Tuning a nanobody against an archaeal FlaD/E domain

The target is an archaeal flagella protein from Halobacteria that contains a FlaD/E domain, and this sequence may be only part of it. The site is mostly helical and mixes charged and hydrophobic side chains. All binding effects described here come from a model that predicts structures, and none from a lab test.

Target: MSAEGEDRDARIEALGDRAREERERFDPPSDPDERALSYLREGLWPVLAVYIEARSSGERLSRAEHAALEDALNEWLELYALCYGVGIDSEFSVRETAELFVETHNIRDTAQLLTHVPARR

Starting nanobody: QVQLVESGGGLVQPGGSLRLSCAASGSLFSLNGMGWYRQAPGKQRELVAHITSGGTTNYADSVKGRFTISRDNAKNTVYLQMNSLKPEDTAVYYCNEDAAQSWRLVAQFRDVLGSWGQGTQVTVSS

Backbone model:
Amino acid sequence: MSAEGEDRDARIEALGDRAREERERFDPPSDPDERALSYLREGLWPVLAVYIEARSSGERLSRAEHAALEDALNEWLELYALCYGVGIDSEFSVRETAELFVETHNIRDTAQLLTHVPARR
Amino acid sequence: QVQLVESGGGLVQPGGSLRLSCAASGSLFSLNGMGWYRQAPGKQRELVAHITSGGTTNYADSVKGRFTISRDNAKNTVYLQMNSLKPEDTAVYYCNEDAAQSWRLVAQFRDVLGSWGQGTQVTVSS
């Protein structure tokens, strides 16, 4: 097992753990846009980065790694939506989310397009 | 939430050396990659050095062989040793964390990083 594979597992585990901790202490923010962006930058982007890097390097994600990334992805999207007072039952694919992000080059647009949160004005 | 404090800049003659430091306050420091960026007046901010969470380093061609990035996870600190400095190295230098570990991804999607420190000025002039 390479040192890079061991680091990846720790990163995936930490991302999931942080999402669950954040969910347990979630308090609706006074500035939903600011908090939502922080969840995207600190939660969603790291999940996508792990996925995209694995694809780019030719390394295969194990079934367990892939499932853990998707769980983390959806937990962070649920937190994102909660900033706007919306509960979603998030079941998005990490592959499709990463493809959308690569196309948009914008993490906020990606989250809004997937979740429809916040609603278009 | 993450605070970034750069230090160690100054005025130095061509050929001189400086060592920059960056203190970060995030709890996931050891799991993130760290990068040094620089911005000269009228130019875009550019990535000059990157170190992965596992310690693998990469550099922009313009600084390769002259700059060395390193990290101390116990102190949540990243360093940039700059040797053989040239006038073209004059810029404000910034550090930042990135969950991405590859040079290409860090450079391509750095606009996701929303928070930057004040930076530290490096001036190379006789």

Numbering is sequential along each chain rather than by an antibody scheme, and residues are the nanobody's unless assigned to the target. Each mutant is built on, and compared with, the best design so far.

The first mutant combines A99P and V112G in CDR3. A99 packs against target P46 and hydrogen-bonds through its backbone to target R11, while V112 lies against target R41, W45 and F101. Predicted affinity falls. The pose shifts, P99 meets target R41 and E42, and G112 keeps only a backbone bond to target R41. Proline's rigidity or the lost valine packing could be responsible.

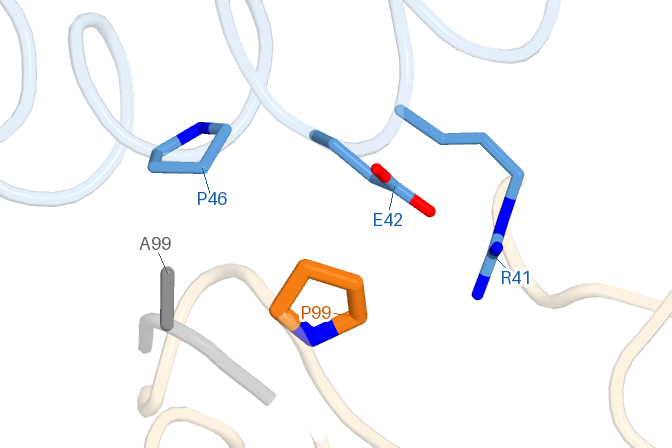
A99P near target R41, E42 and P46, with the old side chain gray, the new one orange and target residues blue. Here and below, any dashes link polar atoms that lie close in one sampled model; the text counts only contacts that most of the models share.

Next come G54S in CDR2, where glycine grazes target D7, and D98L in CDR3, where aspartate hydrogen-bonds to target W45. The pair underperforms in silico, with no reliable pose. Leucine's side chain cannot make that bond, so it is the likelier cause.

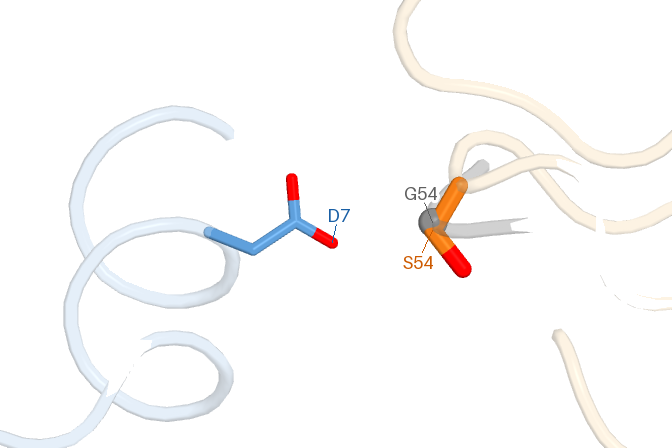
G54S beside target D7.

S53D replaces a CDR2 serine that brushes target D7, and L105S a CDR3 leucine resting on target I52 and E53. This mutant comes out behind in the prediction. D53 forms a salt bridge with target R11, but S105 loses target I52, so the charge pair may not make up for the missing hydrophobic contact.

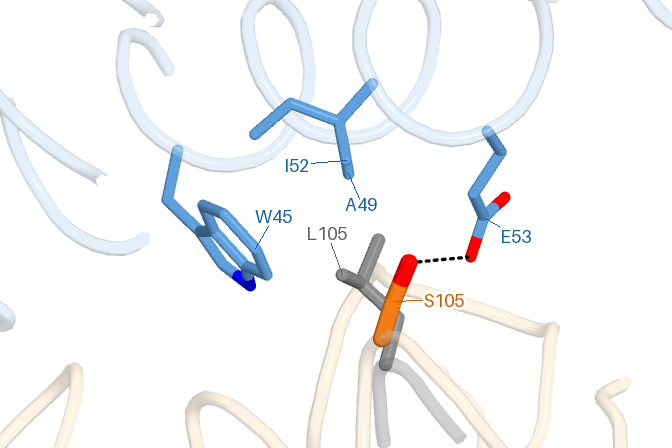
L105S with target W45, A49, I52 and E53.

A100W enlarges a CDR3 alanine lying lightly against target W45, A49 and E53, while L105I reshapes the leucine on target I52 and E53. Together they are predicted to impair binding. No dependable pose emerges, perhaps because tryptophan is too bulky here.

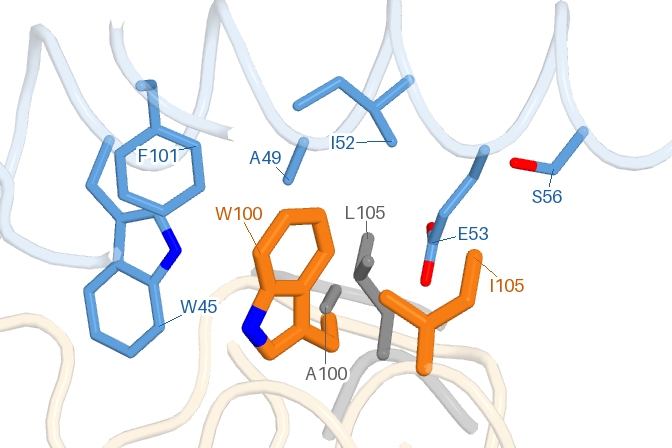
A100W and L105I with target residues including W45, A49, I52 and E53.

S53T and A100E alter two light contacts, with target D7 and with target W45, A49 and E53 respectively. Predicted affinity falls sharply, and the complex cannot be modelled with confidence. Glutamate might be repelled by target E53, though neither replacement is tested alone.

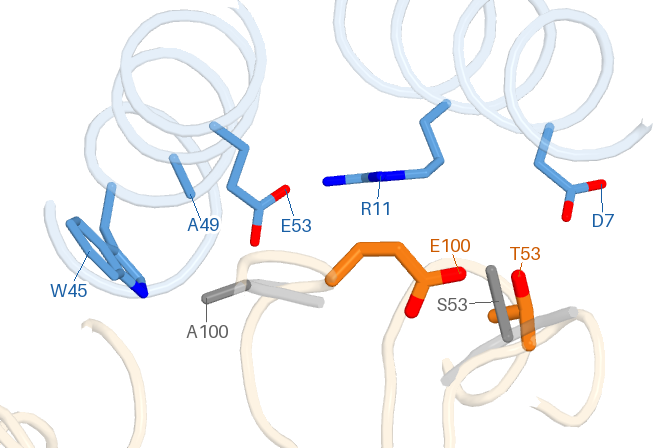
A100E and S53T laid onto the earlier pose, with target D7, R11, W45, A49 and E53.

L31F changes a CDR1 leucine that sits on target R11, and G54S the glycine near target D7. Predicted affinity holds about level, so the starting design stays. F31 reaches target R11 and A14, while S54 makes no lasting contact. Serine seems tolerable at 54, which adds to the earlier suspicion of D98L.

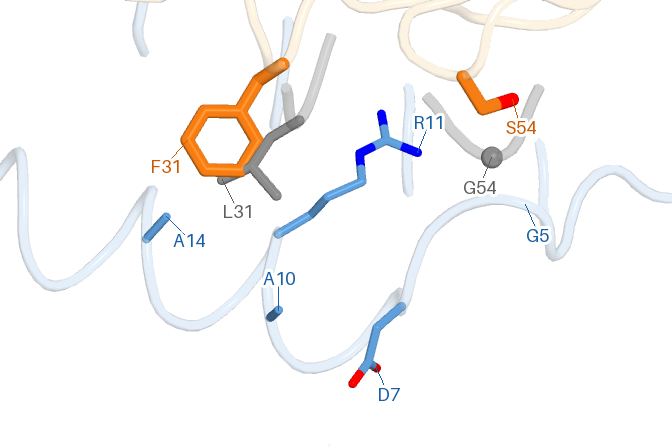
L31F and G54S with target residues including D7, R11 and A14.

A99T and S102A both affect CDR3 residues with backbone hydrogen bonds, A99 to target R11 and S102 to target E53. The pair is expected to reduce affinity greatly, and gives no trustworthy pose. Both new residues could make such bonds in principle, so the loop's shape may be what suffers.

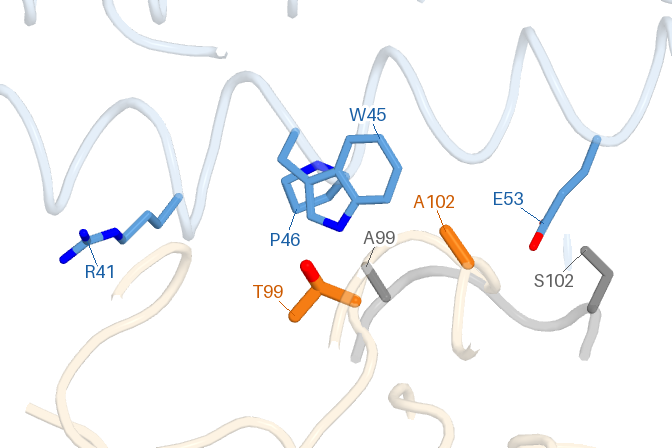
A99T and S102A laid onto the earlier pose, with target R41, W45, P46 and E53.

Q101A shortens a glutamine that lies against target R11 and E53, and D111Y replaces a CDR3 aspartate with no regular partner. The mutant comes out far behind in the prediction, without a convincing pose. Lost glutamine packing is plausible, but the tyrosine could also be responsible.

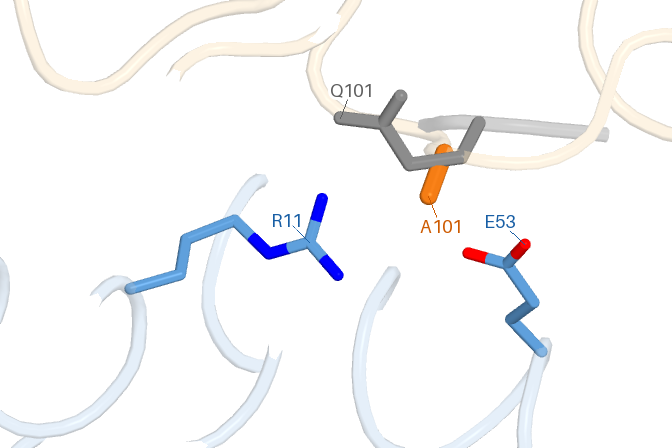
Q101A with target R11 and E53.

L105V, on its own, trims the leucine on target I52 and E53. It outperforms the starting design in silico and becomes the best design so far. Valine keeps both partners and adds target W45, although L31 loses its packing on target R11. A compact hydrophobic side chain probably fits this spot more snugly.

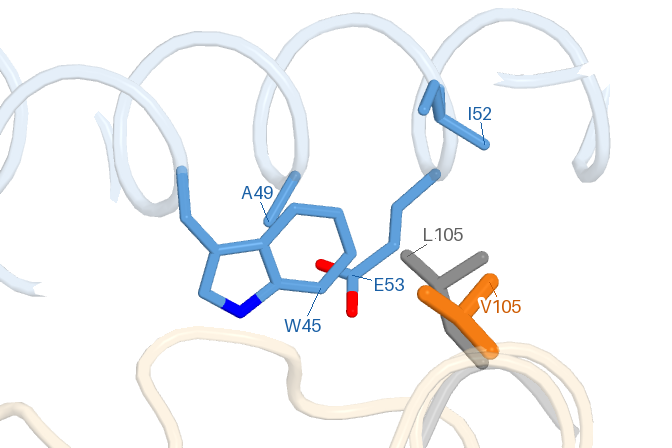
L105V with target W45, A49, I52 and E53.

V112W enlarges the valine that packs against target W45 and F101 and bonds through its backbone to target R41. Predicted affinity barely moves, and valine stays. Tryptophan lies against target F101, V102 and H105, with its backbone bonding to target I107. It seems to trade one set of contacts for another.

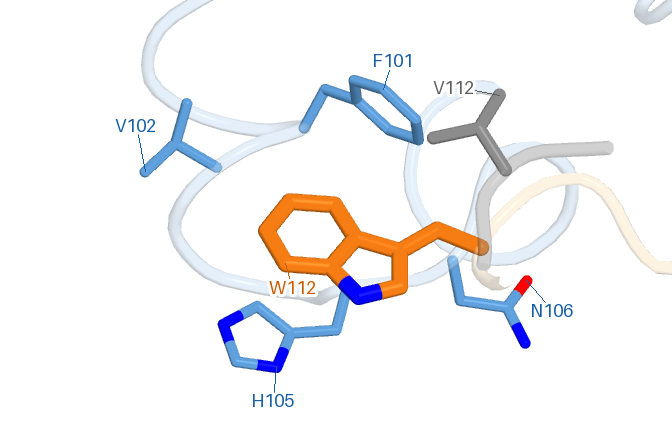
V112W with target F101, V102, H105 and N106, the old binder laid onto the new pose.

S53K replaces a serine that now has no consistent contact, and L113F a CDR3 leucine that skims target R41. Predicted affinity rises, and both are carried forward. F113 settles against target L37, L40, R41, W45 and I107. New hydrogen bonds join R104 to target S56, V112 to target I107 and S115 to target R41. Since K53 sits near the like charge of target R11, the ring filling a largely hydrophobic patch is the more plausible explanation, though it is not tested separately.

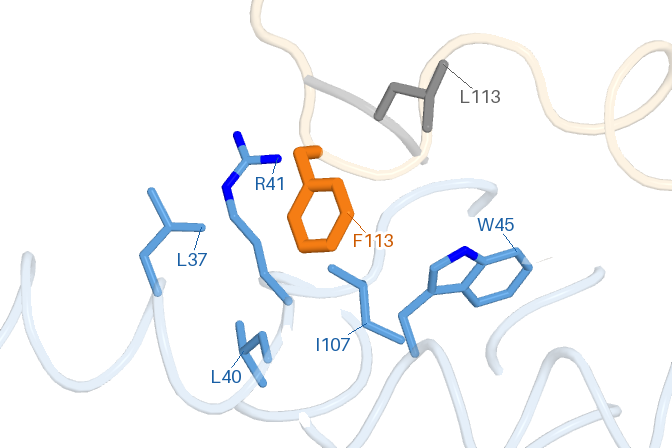
L113F with target L37, L40, R41, W45 and I107, the old binder laid onto the new pose.

Q108S and D111S shorten CDR3 residues that only brush target H105. The mutant underperforms badly in silico. Neither serine holds a contact, and S115 loses its bond to target R41. Such small changes hardly explain the drop, so the old residues may support the loop's conformation.

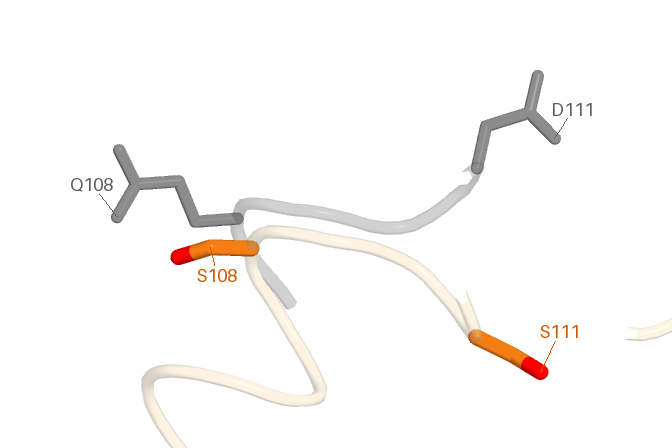
Q108S and D111S, with no target residue close enough to draw.

V112A shrinks the valine now lying against target W45, F101 and I107. It is expected to reduce affinity. Alanine keeps the backbone bond to target I107 but packs only against target F101, and F113 loses target L37 and L40. Some bulk at 112 apparently helps seat its neighbour.

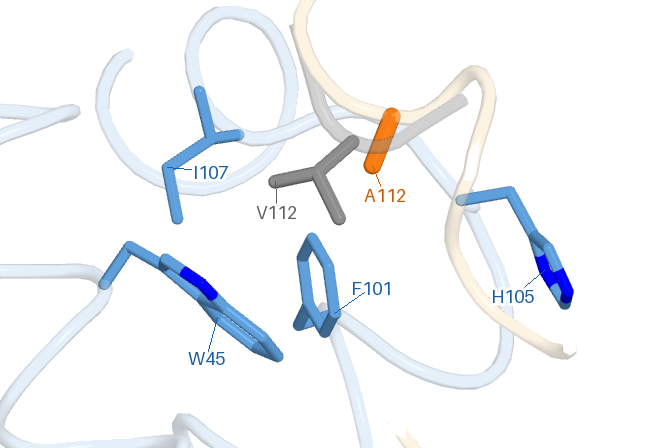
V112A with target W45, F101, H105 and I107.

T52S changes a CDR2 threonine with no stable contact, and A100S the alanine near target W45, A49 and E53. The prediction is roughly a tie, and neither is kept. The pose shifts, with S100 against target W45. New hydrogen bonds to target R41 and E42 may offset the backbone bonds that Q101 and S102 lose to target E53.

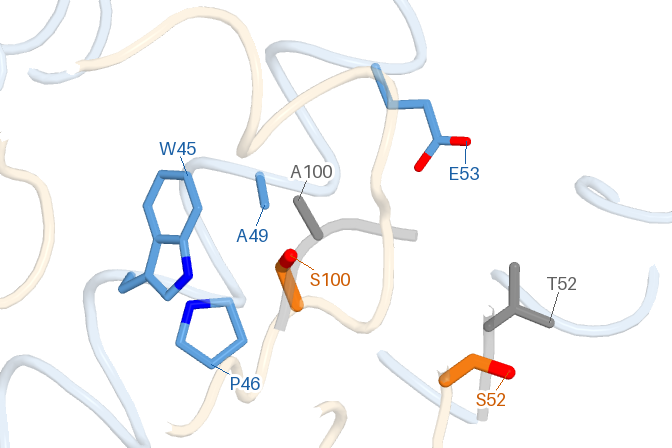
A100S and T52S with target W45, P46, A49 and E53.

L31Y and D111Y put tyrosines in place of residues that graze target R18 and H105, respectively. They are predicted to impair binding severely. Y31 only brushes target A14, Y111 finds no partner, V105 loses target I52, and V112 loses its bond to target I107. Every mutant replacing D111 has fared badly, hinting at a structural role, although each carries a second replacement.

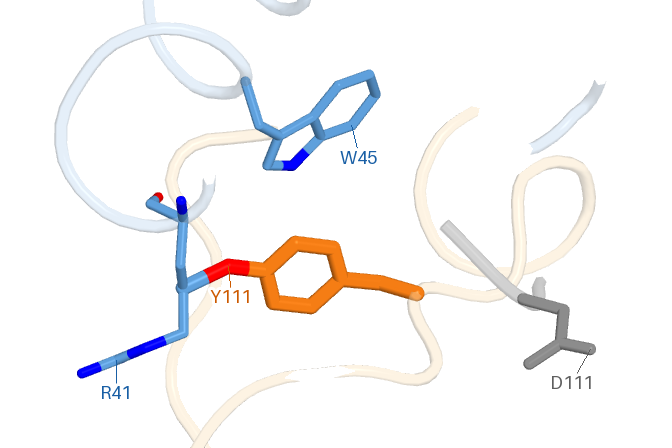
D111Y with target R41 and W45.

G54K adds a positive charge where glycine currently has no steady partner. Predicted affinity is essentially unchanged, and it is not adopted. Lysine forms a salt bridge with target D7, but such pairs often gain little when water competes for both charges.

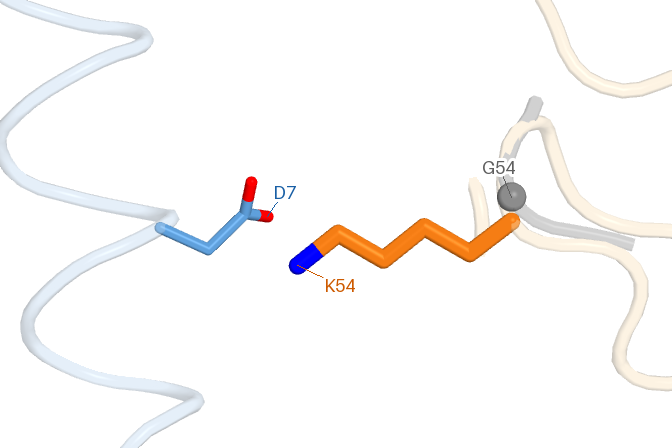
G54K beside target D7.

E97D shortens a CDR3 glutamate with no lasting contact, and S102G strips the serine that touches and hydrogen-bonds to target E53. Predicted affinity falls steeply, leaving no credible pose. As with S102A, losing the hydroxyl may unsettle the loop, but neither mutant isolates that effect.

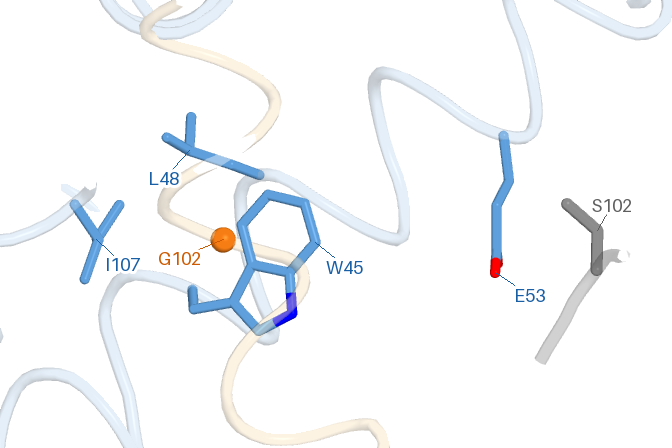
S102G laid onto the earlier pose, with target W45, L48, E53 and I107.

G54K is then paired with R110I in CDR3, where neither old residue holds a target contact. This mutant comes out ahead in the prediction, and both replacements are kept. K54 only grazes target D7, and I110 has no regular partner. Because G54K alone is neutral, the gain seems to need R110I, alone or in combination, but the contacts do not explain it.

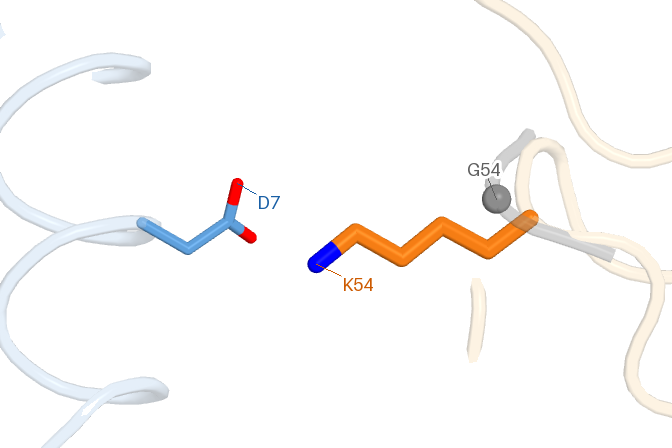
G54K, from the mutant with R110I, beside target D7.

That last mutant is the best overall, carrying S53K, G54K, L105V, R110I and L113F. It far outperforms the starting design in silico, with a confidently predicted interface.

Final nanobody: QVQLVESGGGLVQPGGSLRLSCAASGSLFSLNGMGWYRQAPGKQRELVAHITKKGTTNYADSVKGRFTISRDNAKNTVYLQMNSLKPEDTAVYYCNEDAAQSWRVVAQFIDVFGSWGQGTQVTVSS

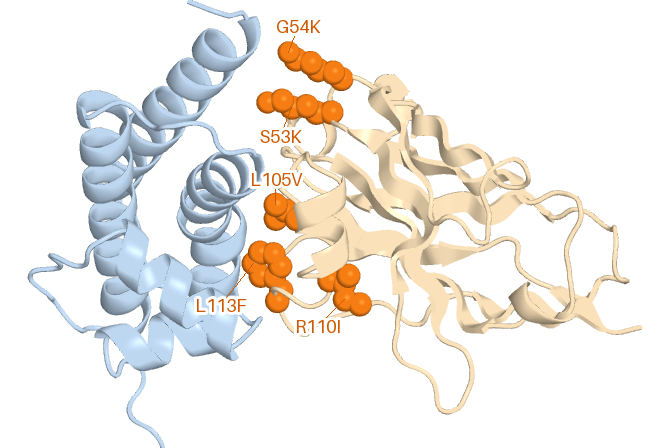
The final complex, with the target pale blue, the nanobody pale orange and side chains that differ from the start as orange spheres.

For this target, the predictions favor a CDR3 that covers the hydrophobic surface around target W45. That means a compact valine at 105 against target W45 and I52, F109 against target F101, V102 and H105, a hydrophobic side chain larger than alanine at 112, and phenylalanine at 113 reaching target L37, L40 and I107. Around these, the favored design has polar anchors: D98 to target W45, S115 to target R41, R104 to the backbone of target S56, and backbone bonds from Q101 and S102 to target E53 and from V112 to target I107.

The predictions also favor small residues at 99 and 100 and leaving D98, Q101, S102 and D111 alone, though that evidence comes from paired replacements. Avoid shrinking 112, making 105 polar, or counting on salt bridges from CDR2, which show no predicted benefit of their own here.